# Reshaping a minibinder against a DUF1330 protein

The target is a DUF1330 domain-containing protein from Bacteroidota.

Target sequence: MNLKIFLIIIGFINPQEQESFEHYATTMRTLYETVDAKVVDPYPIVQTIKGDEKPDFIMVVEFPNQEAFVKLFSSEAYQKIVPYREKGFKKLDVFVSKK

Starting binder, a 79-residue minibinder: SMTPEEKKERYEELLFQLVIAYNRGVKPSAAFSRLTDILMDDSVSDEEKRRAIREFLRENPGLPREVVELLRQIIEVLQ

Predicted complex (target, then binder):
Amino acid sequence: MNLKIFLIIIGFINPQEQESFEHYATTMRTLYETVDAKVVDPYPIVQTIKGDEKPDFIMVVEFPNQEAFVKLFSSEAYQKIVPYREKGFKKLDVFVSKK
Amino acid sequence: SMTPEEKKERYEELLFQLVIAYNRGVKPSAAFSRLTDILMDDSVSDEEKRRAIREFLRENPGLPREVVELLRQIIEVLQ
Repeated sequence: MNLKIFLIIIGFINPQEQESFEHYATTMRTLYETVDAKVVDPYPIVQTIKGDEKPDFIMVVEFPNQEAFVKLFSSEAYQKIVPYREKGFKKLDVFVSKK
Repeated sequence: SMTPEEKKERYEELLFQLVIAYNRGVKPSAAFSRLTDILMDDSVSDEEKRRAIREFLRENPGLPREVVELLRQIIEVLQ
């Protein structure tokens, strides 16, 4: 039985690199579709109640199985946009869960 | 000893861990994408997959130990 893979993404956008962020985000939406992954619930963050940081958004991406995850994140298309990820975020925390 | 199904599940888990480990610490490369395309292609023999891994390791010195160990474990599963 194949477990579904969930990415939990906490993003802090680099406002000085808006074009890099937008390129990464736009391309990732296309890549998610190519492997039948779906963005479950992007939550823009309005305010921090407790803690020292305010992320710009939290989102979850659901992959149907491990093969879909491996295909996307090993793909040449993904590897080519990693530099835009590095420029477009001040900080990007990504966690993987299985269910 | 593993059943064929257990071997397949171990292989898929190792690929999953490899992609995570690679993206955590290694600069992006088309060579990595070409390797994983080979490893995911069911029409490629286990011998050809092992050969591709060994060539990748030779051509990419300085990979993090975690990535190298995962690649070696994949070779072992393909034995």

All structures and outcomes here are computed predictions, and none has been checked by experiment.

## Helix 1 and the target's hydrophobic patch

The first mutant makes three swaps in the binder: F16->V, N23->Q and F32->A. In helix 1, F16 lies against the target's I5, Q66, F69, V96 and K98, and N23 hydrogen-bonds to Q79 and the F73 backbone. In helix 2, F32 rests on the target's S74. The mutant ranks lower than the starting design. V16 falls short of V96 and K98, A32 has no steady partner, and Q23 leans on F73 and bonds to Y78 instead. The binder's T36 also loses its hydrogen bond to S74. Removing two aromatic rings probably leaves too little buried surface, though the swaps cannot be separated.

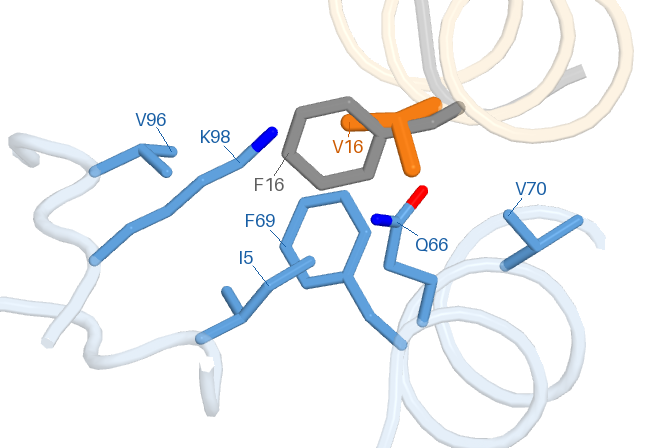
Binder swap F16->V, old side chain in gray and new in orange, with the target's I5, Q66, F69, V70, V96 and K98 in blue. Each close-up shows one of several predicted models, with close polar atoms joined by dashes; the text counts only contacts that most of the models share.

Again from the start, V19->F is paired with P28->S. The binder's V19 nestles against the target's V70 and F73, while P28, in the loop between helices 1 and 2, meets the target's Q79 and V82. This mutant is expected to be a much weaker binder. The prediction cannot place it reliably on the target, so there are no new contacts to read. The ring may be too large for the site, or the loop may miss its rigid proline.

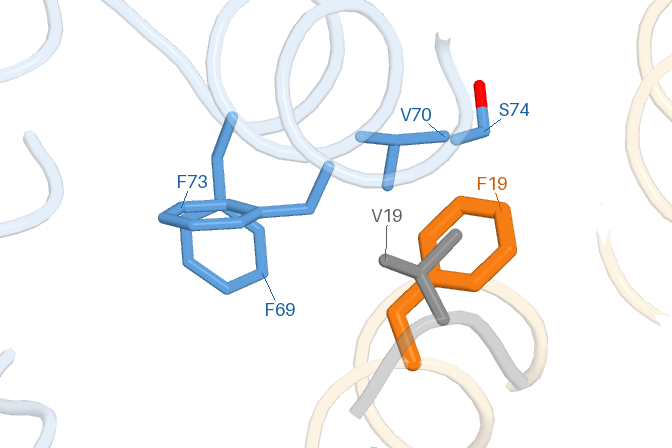
Binder swap V19->F beside the target's F69, V70, F73 and S74.

The next mutant combines V19->F with S29->T, at a loop serine that only grazes the target's Q79. It ranks far lower, and its placement is again uncertain. Since both mutants share F19 and serine to threonine is a mild change, crowding near the target's V70 and F73 is the likeliest explanation.

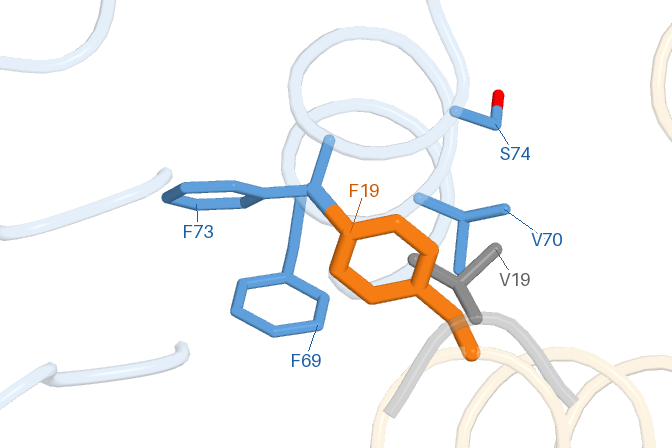
Binder swap V19->F, from the mutant with S29->T, near the target's F69, V70, F73 and S74.

## Helix 2 and the polar rim

Two swaps fall in the binder's helix 2, A30->S and M40->R. A30 just reaches the target's E76, and M40 lies across E67, V70 and K71. Together they are expected to help, and this becomes the best design so far. S30 hydrogen-bonds to E76. R40 forms a salt bridge with E67 and keeps contact with V70 and K71, despite the lysine's like charge. Elsewhere, the binder's F16 reaches V70, and N23 gains contact with Y78 and a backbone hydrogen bond to R85. Both swaps give an acidic target residue a polar partner, which plausibly explains the gain, but neither is tested alone.

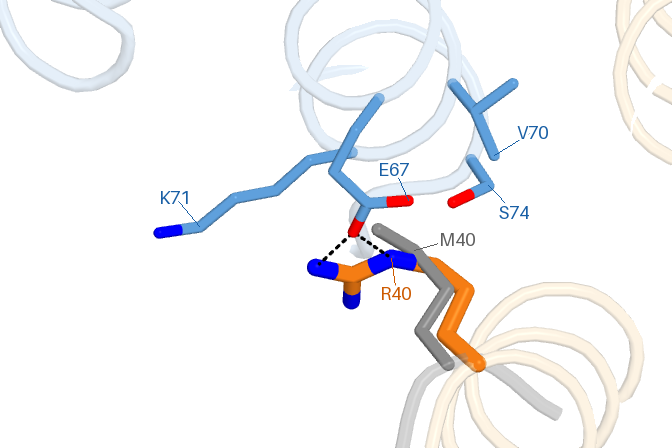
Binder swap M40->R with the target's E67, V70, K71 and S74.

## Along the two helices

With S30 and R40 in place, a mutant tries E12->Q, L15->F and N23->E. The binder's E12 and L15 brush the target's Q66 and V70 respectively, while N23 engages F73, Y78, Q79 and R85. The combination is expected to hurt badly. Q12 stays marginal, F15 settles on V70, and E23 forms a hydrogen bond to Y78 and a salt bridge with R85. However, position 23 gives up its bonds to F73 and Q79, and the binder's F16, P28 and S30 lose the target's V96, P83 and E76 respectively. A carboxylate may be costly to bury beside aromatic rings, even with an arginine nearby.

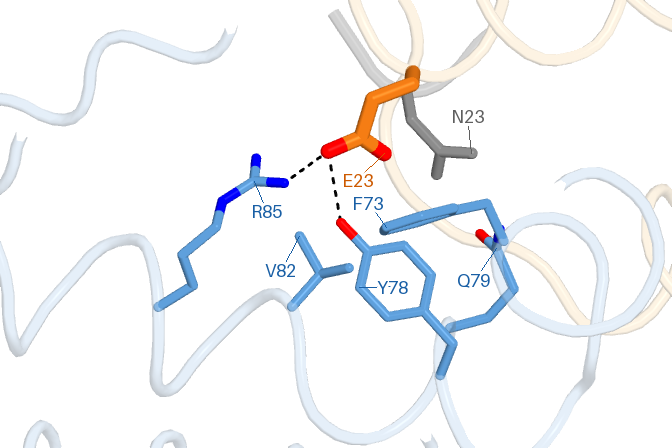
Binder swap N23->E among the target's F73, Y78, Q79, V82 and R85.

Next come Y22->W, at a binder tyrosine that skims the target's Q79, and F32->L, at the ring resting on the target's S74. The mutant ranks below the best design so far. W22 hydrogen-bonds to Q79, but L32 leaves S74 and only grazes Q79, and the binder's S30 loses its bond to E76. The new bond apparently does not make up for the weaker contact along helix 2.

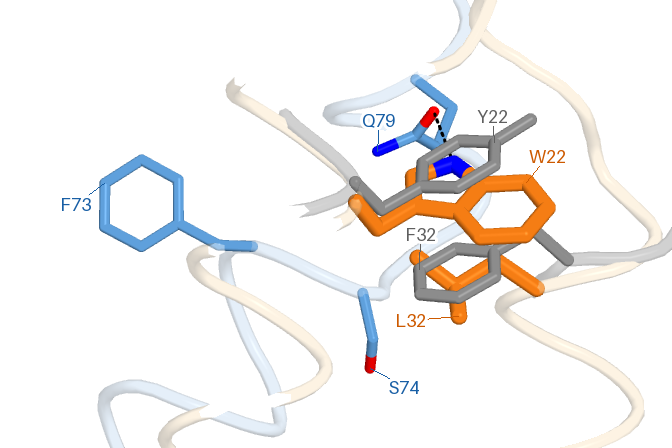
Binder swaps F32->L and Y22->W near the target's F73, S74 and Q79.

V19->I and I20->M alter neighbors in the binder's helix 1, where V19 touches the target's V70 and F73, and I20 touches F69. A much weaker binder is expected. Yet both residues reach further: I19 adds F69 and S74, and M20 adds V96. The contacts do not explain the drop, although extra bulk in a snug site could strain the fit.

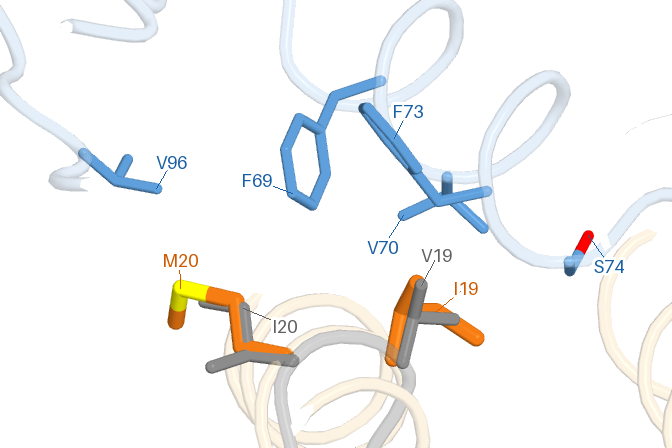
Binder swaps V19->I and I20->M with the target's F69, V70, F73, S74 and V96.

Another mutant pairs V19->A, at the same valine, with S33->M, at a helix 2 serine lying against the target's S75 and E76. It ranks far lower. A19 keeps V70 but loses F73, and M33 extends to Q79. The binder's N23 parts from Y78 and R85, and P28 from P83. The long methionine may nudge this end of the binder out of position, though the smaller residue at 19 could contribute.

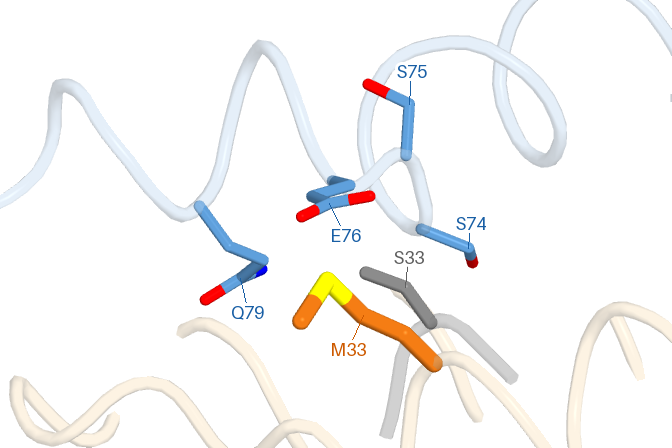
Binder swap S33->M beside the target's S74, S75, E76 and Q79.

F32->Y and S33->K change the adjacent binder residues that cover the target's S74, S75 and E76. These swaps are expected to hurt a great deal. Y32 leaves S74 for a faint contact with Q79, and K33 touches E76 without forming a salt bridge. The binder's N23 and P28 lose the same contacts as in the M33 mutant, which suggests that position 33 has little room for a long side chain.

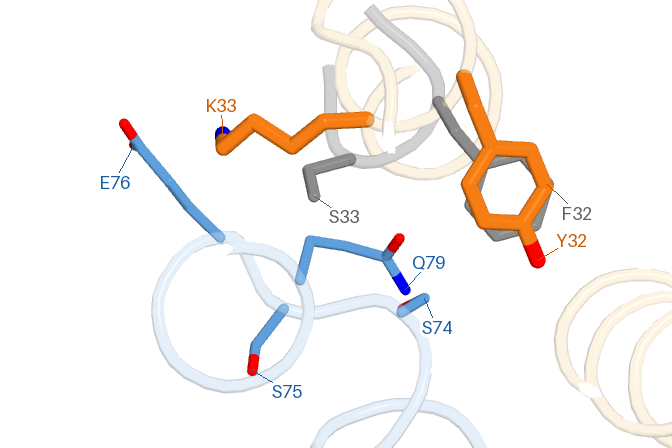
Binder swaps S33->K and F32->Y near the target's S74, S75, E76 and Q79.

V19->I now appears with R40->L. The binder's valine sits on the target's V70 and F73, and its arginine pairs with E67 while lying over V70 and K71. The result ranks far below the best design so far. I19 again spreads to F69 and S74, and L40 keeps V70 and K71 but cannot form the salt bridge. The binder's F16 loses V70, and N23 loses Y78 and R85. Crowding at 19 and the missing charge pair may both matter.

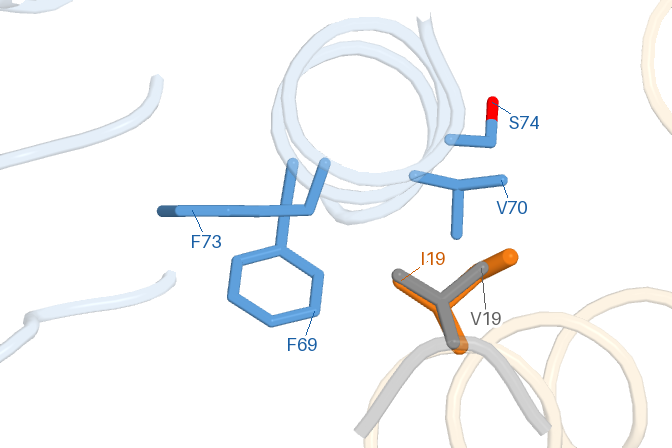
Binder swap V19->I against the target's F69, V70, F73 and S74.

The following mutant carries F16->Y, I20->M and S29->K. The binder's F16 spans the target patch that includes I5, F69, V70 and V96, I20 touches F69, and the S29 backbone bonds to Q79. It is expected to be a weaker binder. Y16 loses V96, M20 simply keeps F69, K29 no longer bonds to Q79, and the binder's S30 lets go of E76. A hydroxyl may suit the greasy patch poorly, but the lost hydrogen bonds are an equally plausible cause.

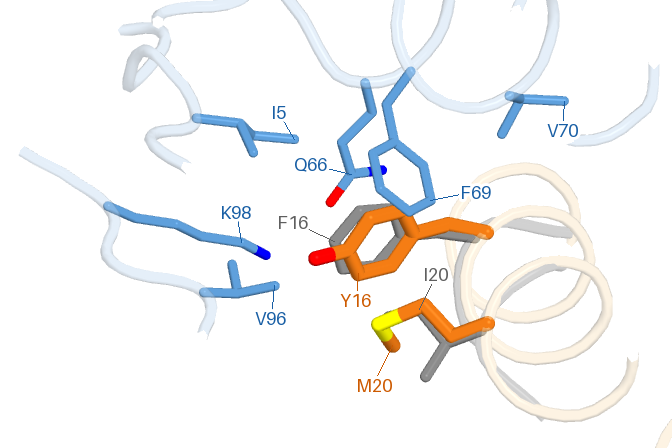
Binder swaps F16->Y and I20->M with the target's I5, Q66, F69, V70, V96 and K98.

## Around the target's E67 and R85

E12->K reverses the charge of a binder residue that brushes the target's Q66, and T36->A trims one that hydrogen-bonds to the target's S74. The mutant ranks higher and becomes the best design so far. K12 lies against E67 and forms a salt bridge with it, while the binder's R40 gives up its own. A36 hardly reaches S74, and N23 loses its backbone bond to R85. Replacing a negative charge near E67 with a positive one is the likely benefit, though the alanine, a good helix former, may share the credit.

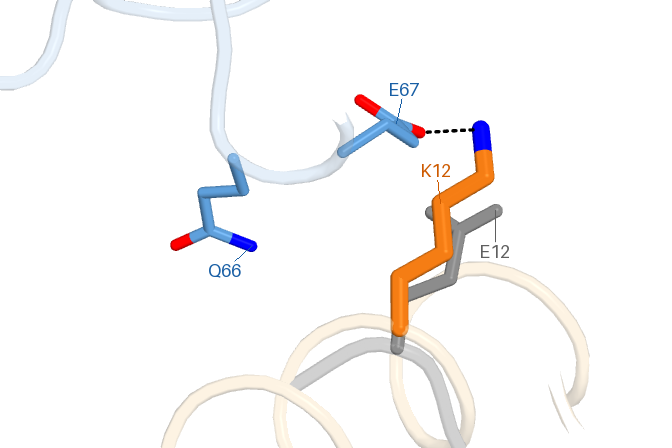
Binder swap E12->K beside the target's Q66 and E67.

On this new background come N23->T and R40->L. The binder's N23 bonds to the target's F73 backbone and Q79 and touches Y78, while R40 lies over V70 and K71. The pair is expected to hurt. L40 holds the same neighbors and the binder's V19 gains F69, but T23 makes only glancing contact with F73, Y78 and R85. The short threonine probably leaves this site underfilled, and losing the positive charge at 40 may add to the cost.

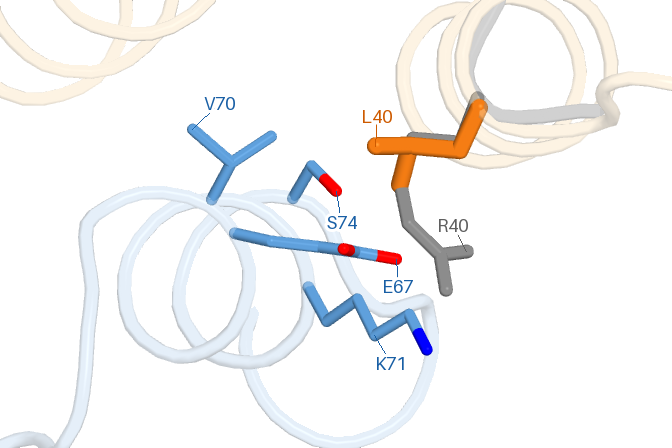
Binder swap R40->L with the target's E67, V70, K71 and S74.

Three swaps cluster where helix 1 meets the loop: Y22->N, N23->F and P28->G. The binder's Y22 skims the target's Q79, N23 engages F73, Y78 and Q79, and P28 rests on Q79, V82 and P83. This mutant is expected to be a stronger binder, and it is carried forward as the best design so far.

F23 fits among the target's F73, Y78, R85 and V94, with a backbone hydrogen bond to R85, and N22 takes over bonding to Q79. G28 makes little contact, but the binder's G25 now bonds to R85 through the backbone, V26 meets E86, and V19 reaches F69. The ring seems to fill a largely hydrophobic pocket, while glycine may let the loop settle closer. Their separate contributions are unknown.

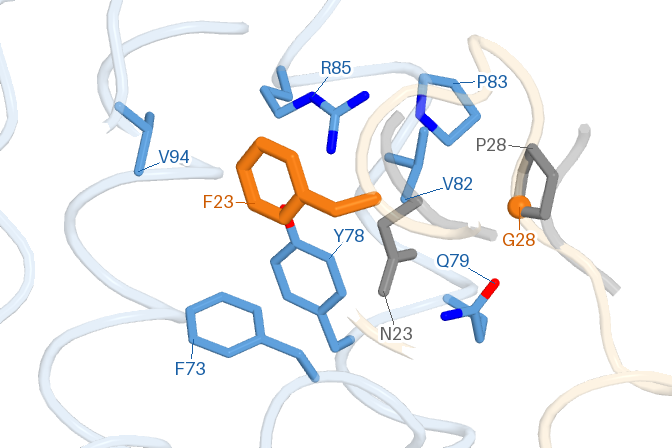
Binder swaps N23->F and P28->G near the target's F73, Y78, Q79, V82, P83, R85 and V94.

## Helix 1, from the target's K98 to Y78

E13->Y, V19->I and F32->Y are tried together. The binder's E13 forms a salt bridge with the target's K98, V19 touches F69, V70 and F73, and F32 rests on S74. The mutant ranks lower. Y13 finds no lasting partner, I19 keeps the valine's neighbors, and Y32 adds Q79 to S74. The binder's F16 loses V70 and K98, and N22 loses its bond to Q79. As with the earlier isoleucine mutants, added bulk at 19 may disturb how the helix sits.

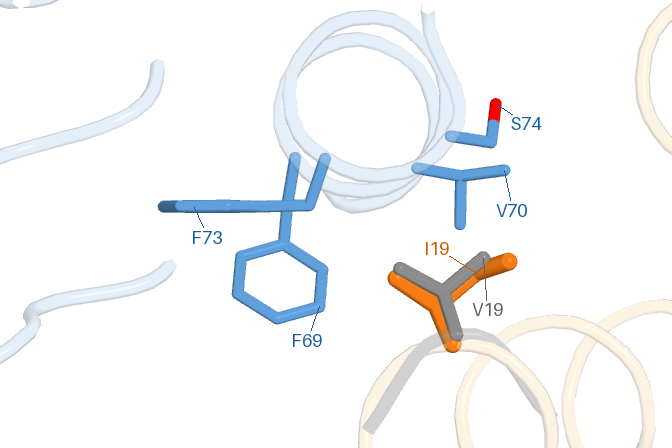
Binder swap V19->I among the target's F69, V70, F73 and S74.

E13->R replaces the binder's partner for the target's K98, and F23->Y adds a hydroxyl to the ring set among the target's F73, Y78, R85 and V94. The ranking is about the same, so neither swap is kept. R13 only brushes Q66, and Y23 reproduces the phenylalanine's contacts. The pocket appears to accept either ring, and the K98 salt bridge seems dispensable.

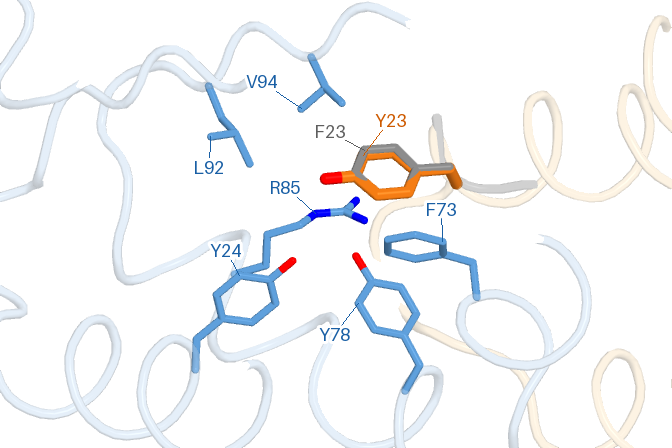
Binder swap F23->Y with the target's Y24, F73, Y78, R85, L92 and V94.

E13->R, again at the partner of the target's K98, is then combined with V19->A, at the valine touching the target's F69, V70 and F73. This is expected to make little difference, and the best design so far stands. R13 again skims Q66, A19 retains F69 and V70 but loses F73, and the binder's F16 loses K98. Alanine is evidently tolerated here, perhaps because F23 also covers F73. That casts suspicion on M33 in the earlier A19 mutant, although the backgrounds differ.

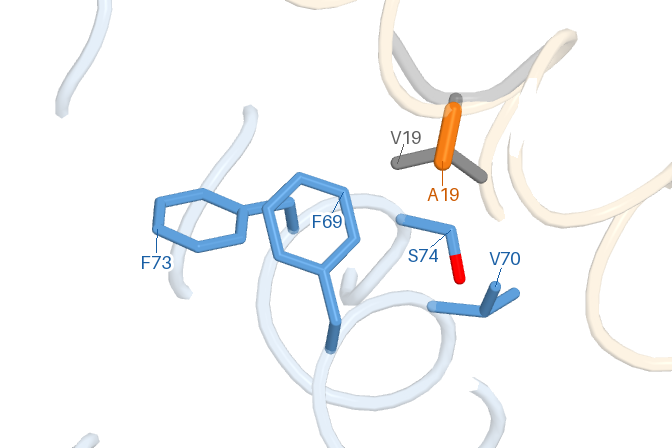
Binder swap V19->A beside the target's F69, V70, F73 and S74.

## What the target asks of a binder

The best design overall carries E12->K, Y22->N, N23->F, P28->G, A30->S, T36->A and M40->R. It ranks far above the start, and its interface is predicted with confidence.

Final binder: SMTPEEKKERYKELLFQLVIANFRGVKGSSAFSRLADILRDDSVSDEEKRRAIREFLRENPGLPREVVELLRQIIEVLQ

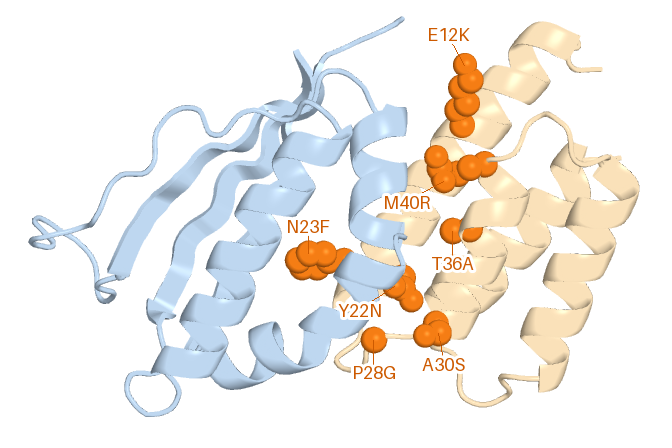
The whole final complex, with the target in pale blue, the binder in pale orange and side chains that differ from the start as orange spheres.

The predictions favor a hydrophobic stripe on the binder's helix 1. Phenylalanine at 16 covers the target's I5, F69 and V70, isoleucine at 20 meets F69, and phenylalanine or tyrosine at 23 fills the pocket formed by F73, Y78, R85 and V94. Within that stripe, position 19 does best when small: valine, or alanine once F23 is present.

Around the rim, the favored design places lysine at 12 against the target's E67, asparagine at 22 against Q79, and serines at 30 and 33 against E76. It keeps phenylalanine at 32 over S74 and arginine at 40 over V70 and K71, and its glycine-containing loop approaches R85 and E86. The salt bridge from binder position 13 to K98 looks optional.

The predictions disfavor anything larger than valine at binder position 19, long side chains at 33, glutamate, glutamine or threonine at 23, and replacing F16 or F32. These preferences are inferred from swaps made in groups, and they show that added contacts alone do not ensure stronger predicted binding.